User: The target is a glutaredoxin domain-containing protein from saccharomyceta.

Target sequence: MVSQATIEKVKTMIGEKPVFVAAKSYCPHCRATRETLFEEYNLPREKALVLELDLMTDGAEIQEALAEITHQDTVPNIFIYGQHVGGNSDLQALKKDGQLKEMLDPVCQ

Starting minibinder: MSFAERFEEEVRRFARRNGVSPRLFFIFVNMYRHGVLGEREALRYYRRFARRMLREIRENGPSPAAAALLPQ

Co-folded model of the target and the binder:
């Protein structure tokens, strides 16, 4: 069971920057998310907090906290301006409809 | 009530009326609160997003993307 302190820490991280992504370095869907955000949309790296959970000593605890907060226990786990978007397929759906552009353009200048 | 409070209430009312989660609409409220968008811009972006979602629902039924927005 994940601690309340960890849940609060994770909620703080989610709100720190315009974009938050919990990821794993080896995950193809996480790579697709990073490519969409940072290469296709040219999101400045300082506008996002990306956690590579597999490289962090507390990565499993963070992932458990995210599952508690969102009911999603998979990576990538994506938030935009503090609001849960979902995984890579959810991000790609927003991209396909042009909606992601509207959310990101103001901070990609 | 402040602009932000009125904006949030409009978002909640719209979401409730249409049976969708307000979660992604609050992105635009938060962009306003962080000074990224002004009042007019934030409302314009929100309203365009909401109209597009309603059009998709009316034409095609709830899409997988719209289903991911369901109330929790």
């Amino acid at each position: 069971m994940v601690s309340q302190a960890t849940i609060e820490k994770v909620k703080t991280m989610i709100g720190e920057k315009p974009v938050f992504v919990a990821a794993k370095s080896y995950c193809p869907h996480c790579r697709a998310t990073r490519e969409t955000l940072f290469e296709e949309y040219n999101l400045p790296r300082e506008k996002a907090l990306v956690l590579e959970l597999d490289l962090m000593t507390d990565g499993a605890e963070i992932q458990e906290a995210l599952a508690e907060i969102t009911h999603q226990d998979t990576v990538p786990n994506i938030f935009i301006y503090g609001q849960h978007v979902g995984g890579n397929s959810d991000l790609q759906a927003l991209k396909k409809d042009g909606q992601l552009k509207e959310m990101l353009d103001p901070v990609c200048q | 009530m402040s602009f932000a409070e009125r904006f949030e209430e409009e978002v909640r009312r719209f979401a409730r009326r249409n049976g969708v989660s307000p979660r992604l609409f609050f992105i635009f409220v938060n962009m306003y609160r962080h000074g990224v968008l002004g009042e007019r811009e934030a409302l314009r972006y929100y309203r365009r997003f909401a109209r597009r979602m309603l059009r998709e629902i009316r034409e095609n039924g709830p899409s997988p993307a719209a289903a991911a927005l369901l109330p929790q």

All structures and binding effects here are computed, not measured.

What verdict would you give the binder replacement Arg52→Tyr?

Expert: Unfavourable; predicted binding falls sharply. Arg52, in helix 3, forms a salt bridge with the target's Glu102 and a hydrogen bond to its Asp97 backbone. The variant cannot be placed reliably, perhaps because tyrosine lacks the positive charge that suits this acidic patch.

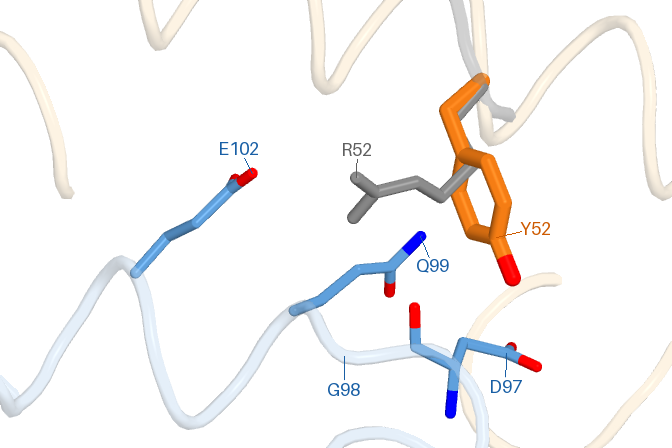
Arg52→Tyr is overlaid on the earlier pose, with the old side chain gray, the new one orange, and target Asp97, Gln99 and Glu102 blue. Each close-up shows one of several predicted models, with close polar atoms joined by dashes; the discussion ignores those that don't recur across predictions.

User: Where does Leu24→Val land relative to the running best?

Expert: Below it in predicted binding. Leu24, in helix 2, rests against the target's Val85. The shorter valine may not reach as far, though the variant's position is uncertain.

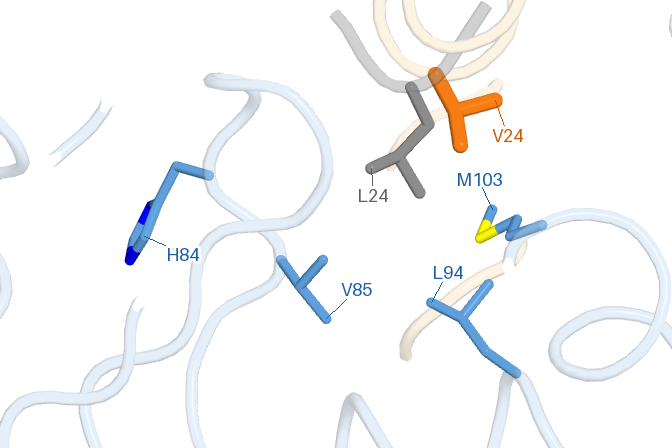
Leu24→Val is shown with target His84, Val85, Leu94 and Met103.

User: Does Glu56→Arg gain or lose affinity?

Expert: Neither; predicted affinity is about the same. Glu56, in helix 3, puts a negative charge near the target's acidic Asp97, whereas arginine packs against that residue and forms a salt bridge. The better charge match brings no clear benefit, so Glu56 stays.

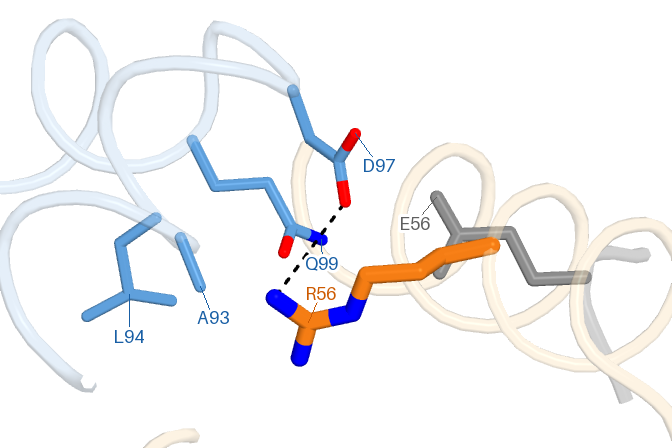
Glu56→Arg is shown with target Ala93, Leu94, Asp97 and Gln99.

User: Is Arg48→Tyr going to bind the target worse?

Expert: Yes, it is predicted to bind worse. Arg48, in helix 3, pairs with the target's Glu102. Neutral tyrosine cannot keep that salt bridge, a plausible cause, although there is no dependable pose to inspect.

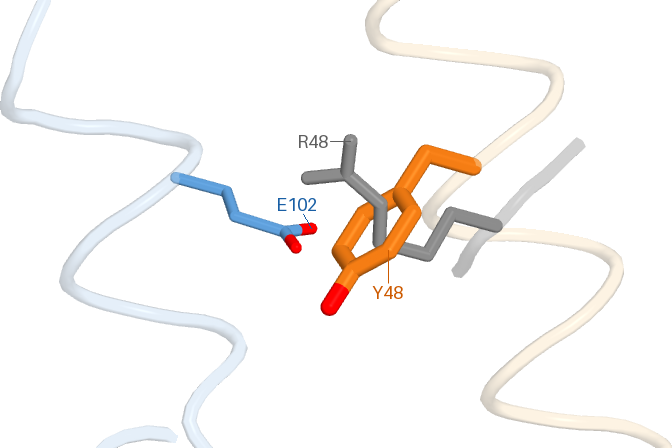
Arg48→Tyr is shown with target Glu102.

User: What is the verdict on Asn30→Tyr?

Expert: Unfavourable; computed binding drops steeply. Asn30, in helix 2, hydrogen-bonds to the backbone of the target's Tyr81. A bulky ring may fit poorly so near the target's main chain, but the variant's placement is unresolved.

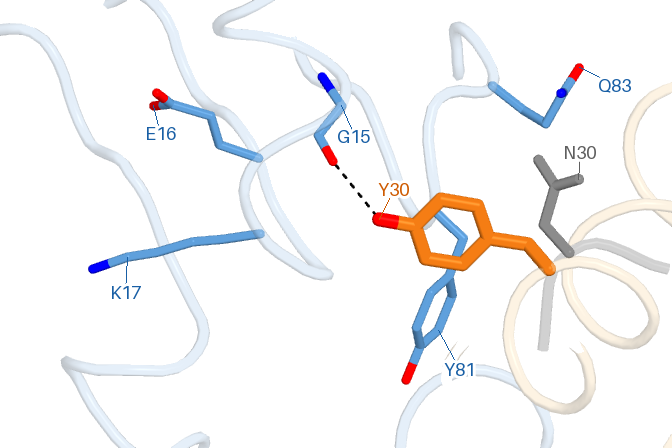
Asn30→Tyr is shown with target Gly15, Glu16, Lys17, Tyr81 and Gln83.

User: Where does Ala68→Leu land?

Expert: Far above the running best in predicted binding, so it is carried forward. Ala68, in helix 4, has no steady contact, while leucine reaches the target's Asp90 and Leu94. The larger nonpolar side chain probably anchors this helix and widens the interface. The binder's Ala65 also settles against target Asp97, and its Tyr45 against target Glu102, although its Arg52 loses the salt bridge to Glu102.

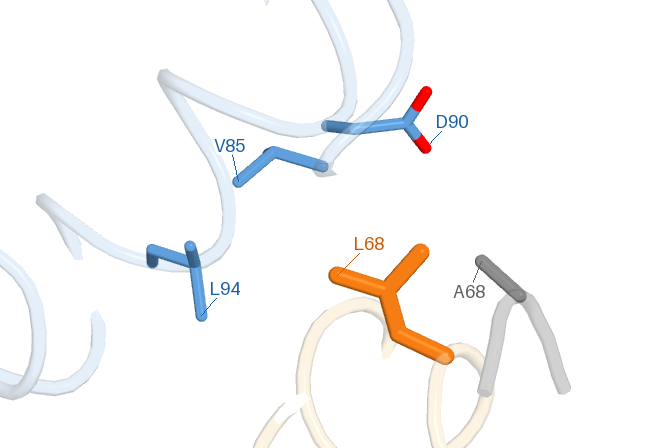
Ala68→Leu is shown with target Val85, Asp90 and Leu94.

User: Explain whether Met31→Ile + Tyr45→Phe gains or loses affinity.

Expert: It loses a great deal of predicted affinity. Met31, in helix 2, lies against the target's Tyr81, Met103 and Pro106, and the shorter, branched isoleucine misses Met103. In helix 3, Phe45 only grazes target Glu102, where tyrosine packed. Other contacts come and go, and this round cannot assign the loss to either replacement.

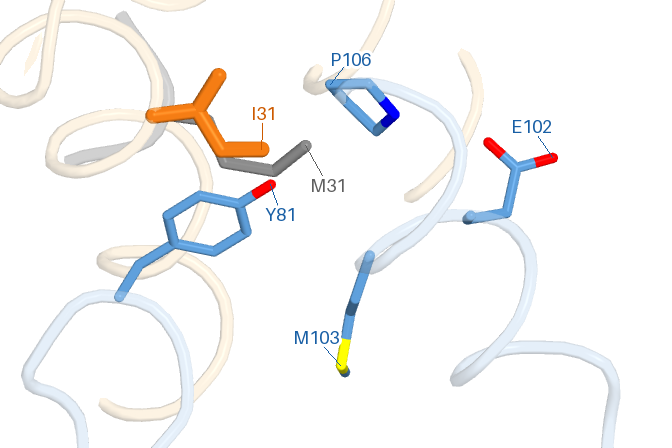
Met31→Ile is shown with target Tyr81, Glu102, Met103 and Pro106.

User: Will Phe28→Lys + Phe49→Tyr bind worse?

Expert: Yes, far worse by prediction. Phe28, in helix 2, touches the target's Met103, and Phe49, in helix 3, touches its Gln99. The replacements bring a charge and a hydroxyl to this packed region, but their effects cannot be separated, and no trustworthy pose emerges.

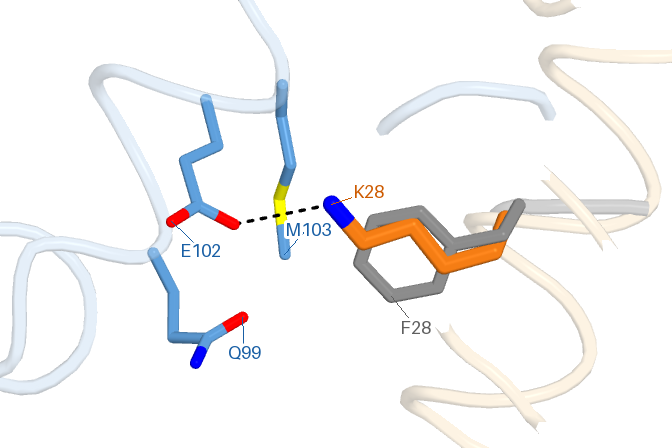
Phe28→Lys is shown with target Gln99, Glu102 and Met103.

User: How would you judge Val36→Phe + Arg48→Lys?

Expert: Unfavourable; modelled binding goes down. Val36, in a binder loop, nestles against the target's Tyr81, Pro106 and Val107, and phenylalanine trades Pro106 for Pro18. Lys48 keeps the salt bridge to target Glu102, while the binder's Tyr45 and Ala65 lose their packing. Either the larger ring or the shorter cation could be responsible.

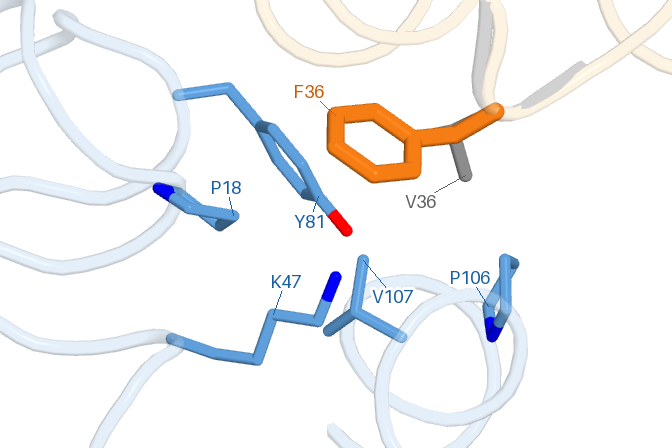
Val36→Phe is shown with target Pro18, Tyr81, Pro106 and Val107.

User: Where does Val36→Asn stand against the running best?

Expert: Far below it in predicted binding. Valine suits the hydrophobic patch formed by the target's Tyr81, Pro106 and Val107. A polar amide probably pays to shed water there and gets little back, though the variant has no reliable placement.

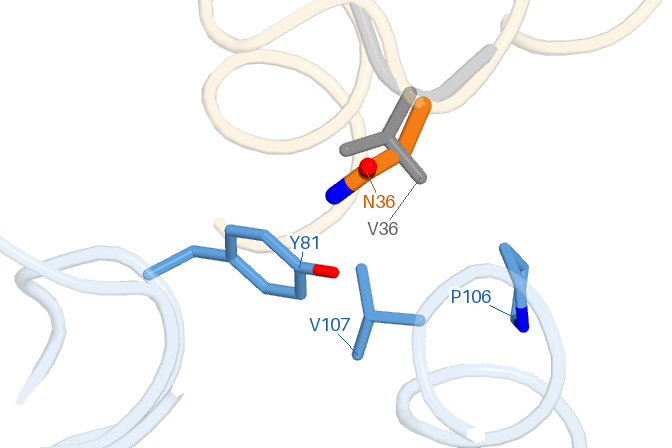
Val36→Asn is overlaid on the earlier pose with target Tyr81, Pro106 and Val107.

User: Does Phe49→Met gain or lose affinity?

Expert: It is predicted to lose heavily. Phe49 lies against the target's Gln99, and methionine keeps that contact while adding Met103, so the contacts do not explain the loss. The rigid ring may give support that a flexible chain cannot.

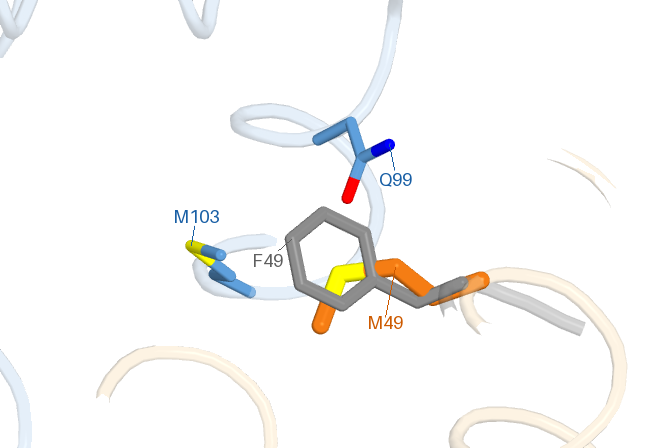
Phe49→Met is shown with target Gln99 and Met103.

User: Is Asn30→Gln going to bind worse?

Expert: No, it is expected to bind about equally. Glutamine gives up the hydrogen bond to the target's Tyr81 backbone but still touches that residue, and the binder's Leu24 gains contact with target Val85. The bond therefore seems dispensable, though Asn30 stays.

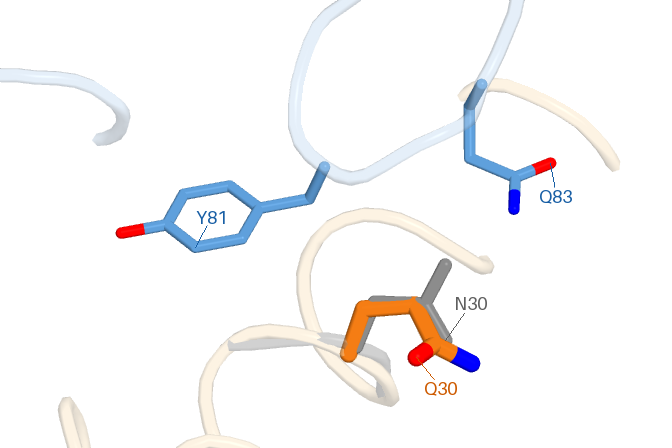
Asn30→Gln is shown with target Tyr81 and Gln83.

User: What verdict does Val36→Leu get?

Expert: Neutral; predicted binding is flat, and Val36 stays. Leucine covers the same target residues, Tyr81, Pro106 and Val107, while the binder's Ile27 loses touch with target Ile80. Set beside asparagine, this suggests that the patch favours aliphatic side chains, with some latitude in length.

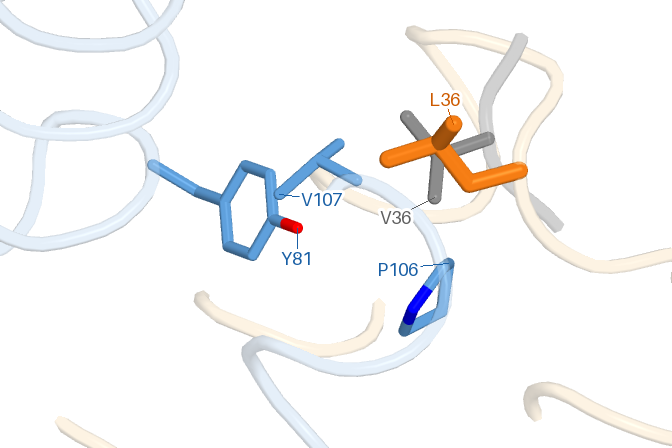
Val36→Leu is shown with target Tyr81, Pro106 and Val107.

User: Where does Arg52→Gly land?

Expert: Far below the running best in computed binding, with no settled pose. Arg52 only brushes the target's Asp97 and Gln99 at this stage, so direct contacts explain little. Its charge may still matter near the acidic patch, and glycine may also loosen helix 3.

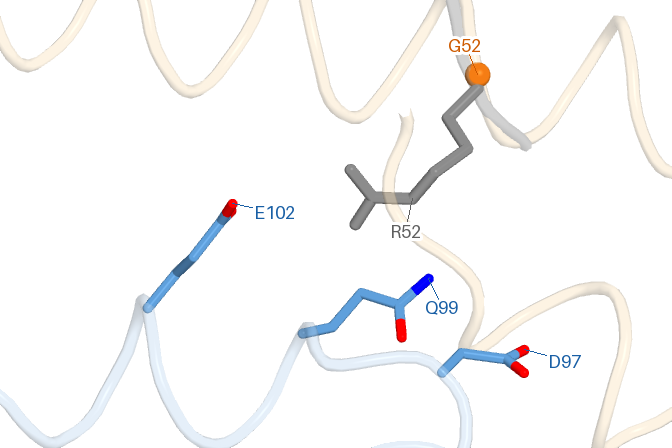
Arg52→Gly is overlaid on the earlier pose with target Asp97, Gln99 and Glu102.

User: Explain whether Phe28→Asn gains or loses affinity.

Expert: It gains predicted affinity and joins Leu68 in the running best. Phenylalanine leans on the target's Met103, whereas the small, polar asparagine only skims its Gln99. The contacts do not account for the gain, but a ring at this position appears to be optional.

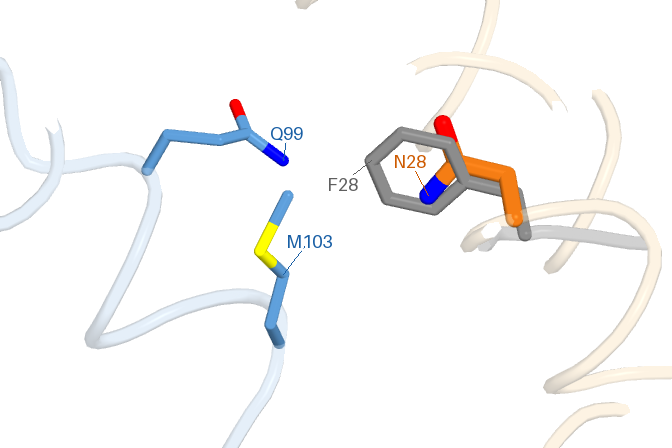
Phe28→Asn is shown with target Gln99 and Met103.

User: Will Asn30→Val + Leu68→His bind worse?

Expert: Yes, far worse in the prediction, which leaves the pose uncertain. Valine's side chain cannot copy Asn30's hydrogen bond to target Tyr81, and it is a modest helix former. Histidine puts a polar ring where Leu68 meets target Asp90 and Leu94. Either or both could cause the loss.

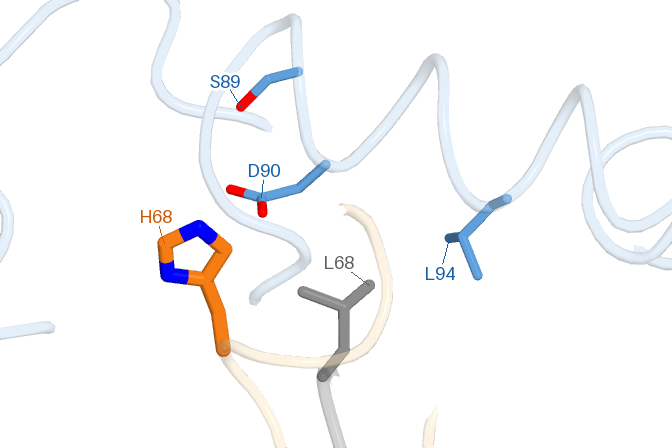
Leu68→His is overlaid on the earlier pose with target Ser89, Asp90 and Leu94.

User: What is your verdict on Arg48→Val + Arg52→Tyr?

Expert: Unfavourable; predicted binding goes far down. Arg48 pairs with the target's Glu102, while Arg52 now pairs with its Asp97 and hydrogen-bonds to its Gln99. The variant cannot be positioned with confidence, but removing both positive charges plausibly costs attraction, in line with the earlier rounds at these positions.

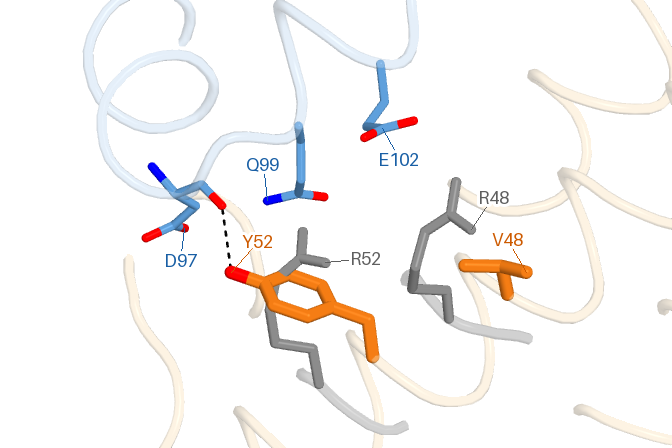
Arg48→Val + Arg52→Tyr is shown with target Asp97, Gln99 and Glu102.

User: Where does Asn28→Tyr + Tyr45→Arg land relative to the running best?

Expert: Above it in predicted binding, and both replacements are kept. Where Asn28 hardly reaches the target's Gln99, Tyr28 hydrogen-bonds to it and packs against its Met103. Tyr45 simply rests on target Glu102, whereas Arg45 bonds to that residue's backbone and forms salt bridges with both Glu102 and Asp105. The binder's Leu37 also gains contact with target Pro106. Both new side chains look well matched, so neither gets sole credit.

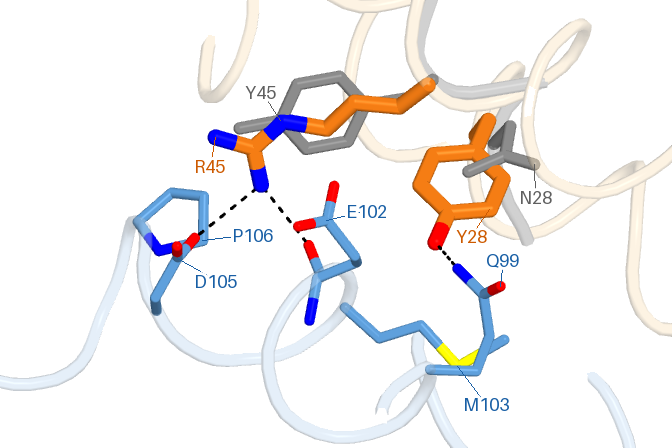
Asn28→Tyr + Tyr45→Arg is shown with target Gln99, Glu102, Met103 and Asp105.

User: Does Glu56→Gln gain or lose affinity?

Expert: Neither; computed affinity is roughly conserved, so Glu56 stays. Glutamine replaces the like-charge approach to target Asp97 with a hydrogen bond, while the binder's His34 loses contact with target Tyr81. As with arginine here, relieving the apparent repulsion seems to matter little.

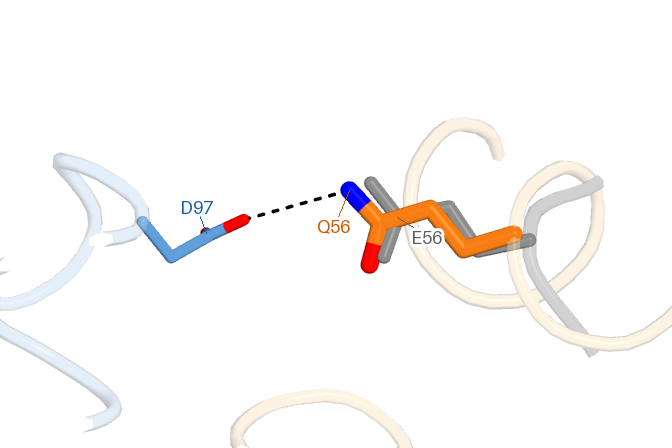
Glu56→Gln is shown with target Asp97.

User: Which design is best overall?

Expert: The one carrying Phe28→Tyr + Tyr45→Arg + Ala68→Leu relative to the start. It is predicted to bind far better than the starting design, and its interface is modelled with confidence.

Final sequence: MSFAERFEEEVRRFARRNGVSPRLFFIYVNMYRHGVLGEREALRRYRRFARRMLREIRENGPSPAAALLLPQ

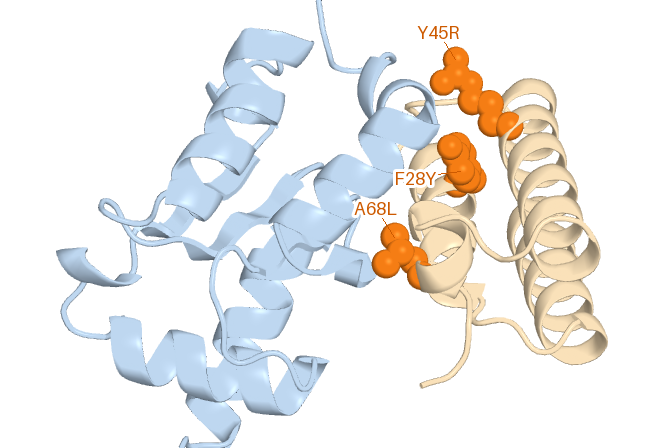
The final complex has the target in pale blue and the binder in pale orange, with side chains that differ from the start as orange spheres.

User: What does this target want from a binder?

Expert: The predictions favour broad nonpolar packing next to positive charge. The binder's Leu24, Ile27, Met31 and Val36 cover a surface that includes target Tyr81, Val85, Met103 and Pro106, with either valine or leucine serving at 36. Leucine at binder position 68 extends the packing to target Asp90 and Leu94, and gives the largest predicted gain.

Facing the target's Asp97, Glu102 and Asp105, they favour arginines at binder positions 48 and 52, and also at 45 when paired with Tyr28. Near target Gln99, the binder does better with phenylalanine than methionine at 49, while position 28 accommodates a neutral side chain with a polar group. Position 30 accepts either amide, and charge at 56 makes little difference.

The predictions argue against removing the binder's charge at 48 or 52, shortening Leu24, or placing tyrosine at 30 or asparagine at 36. They also caution against judging by contacts alone, since an added contact can accompany weaker predicted binding.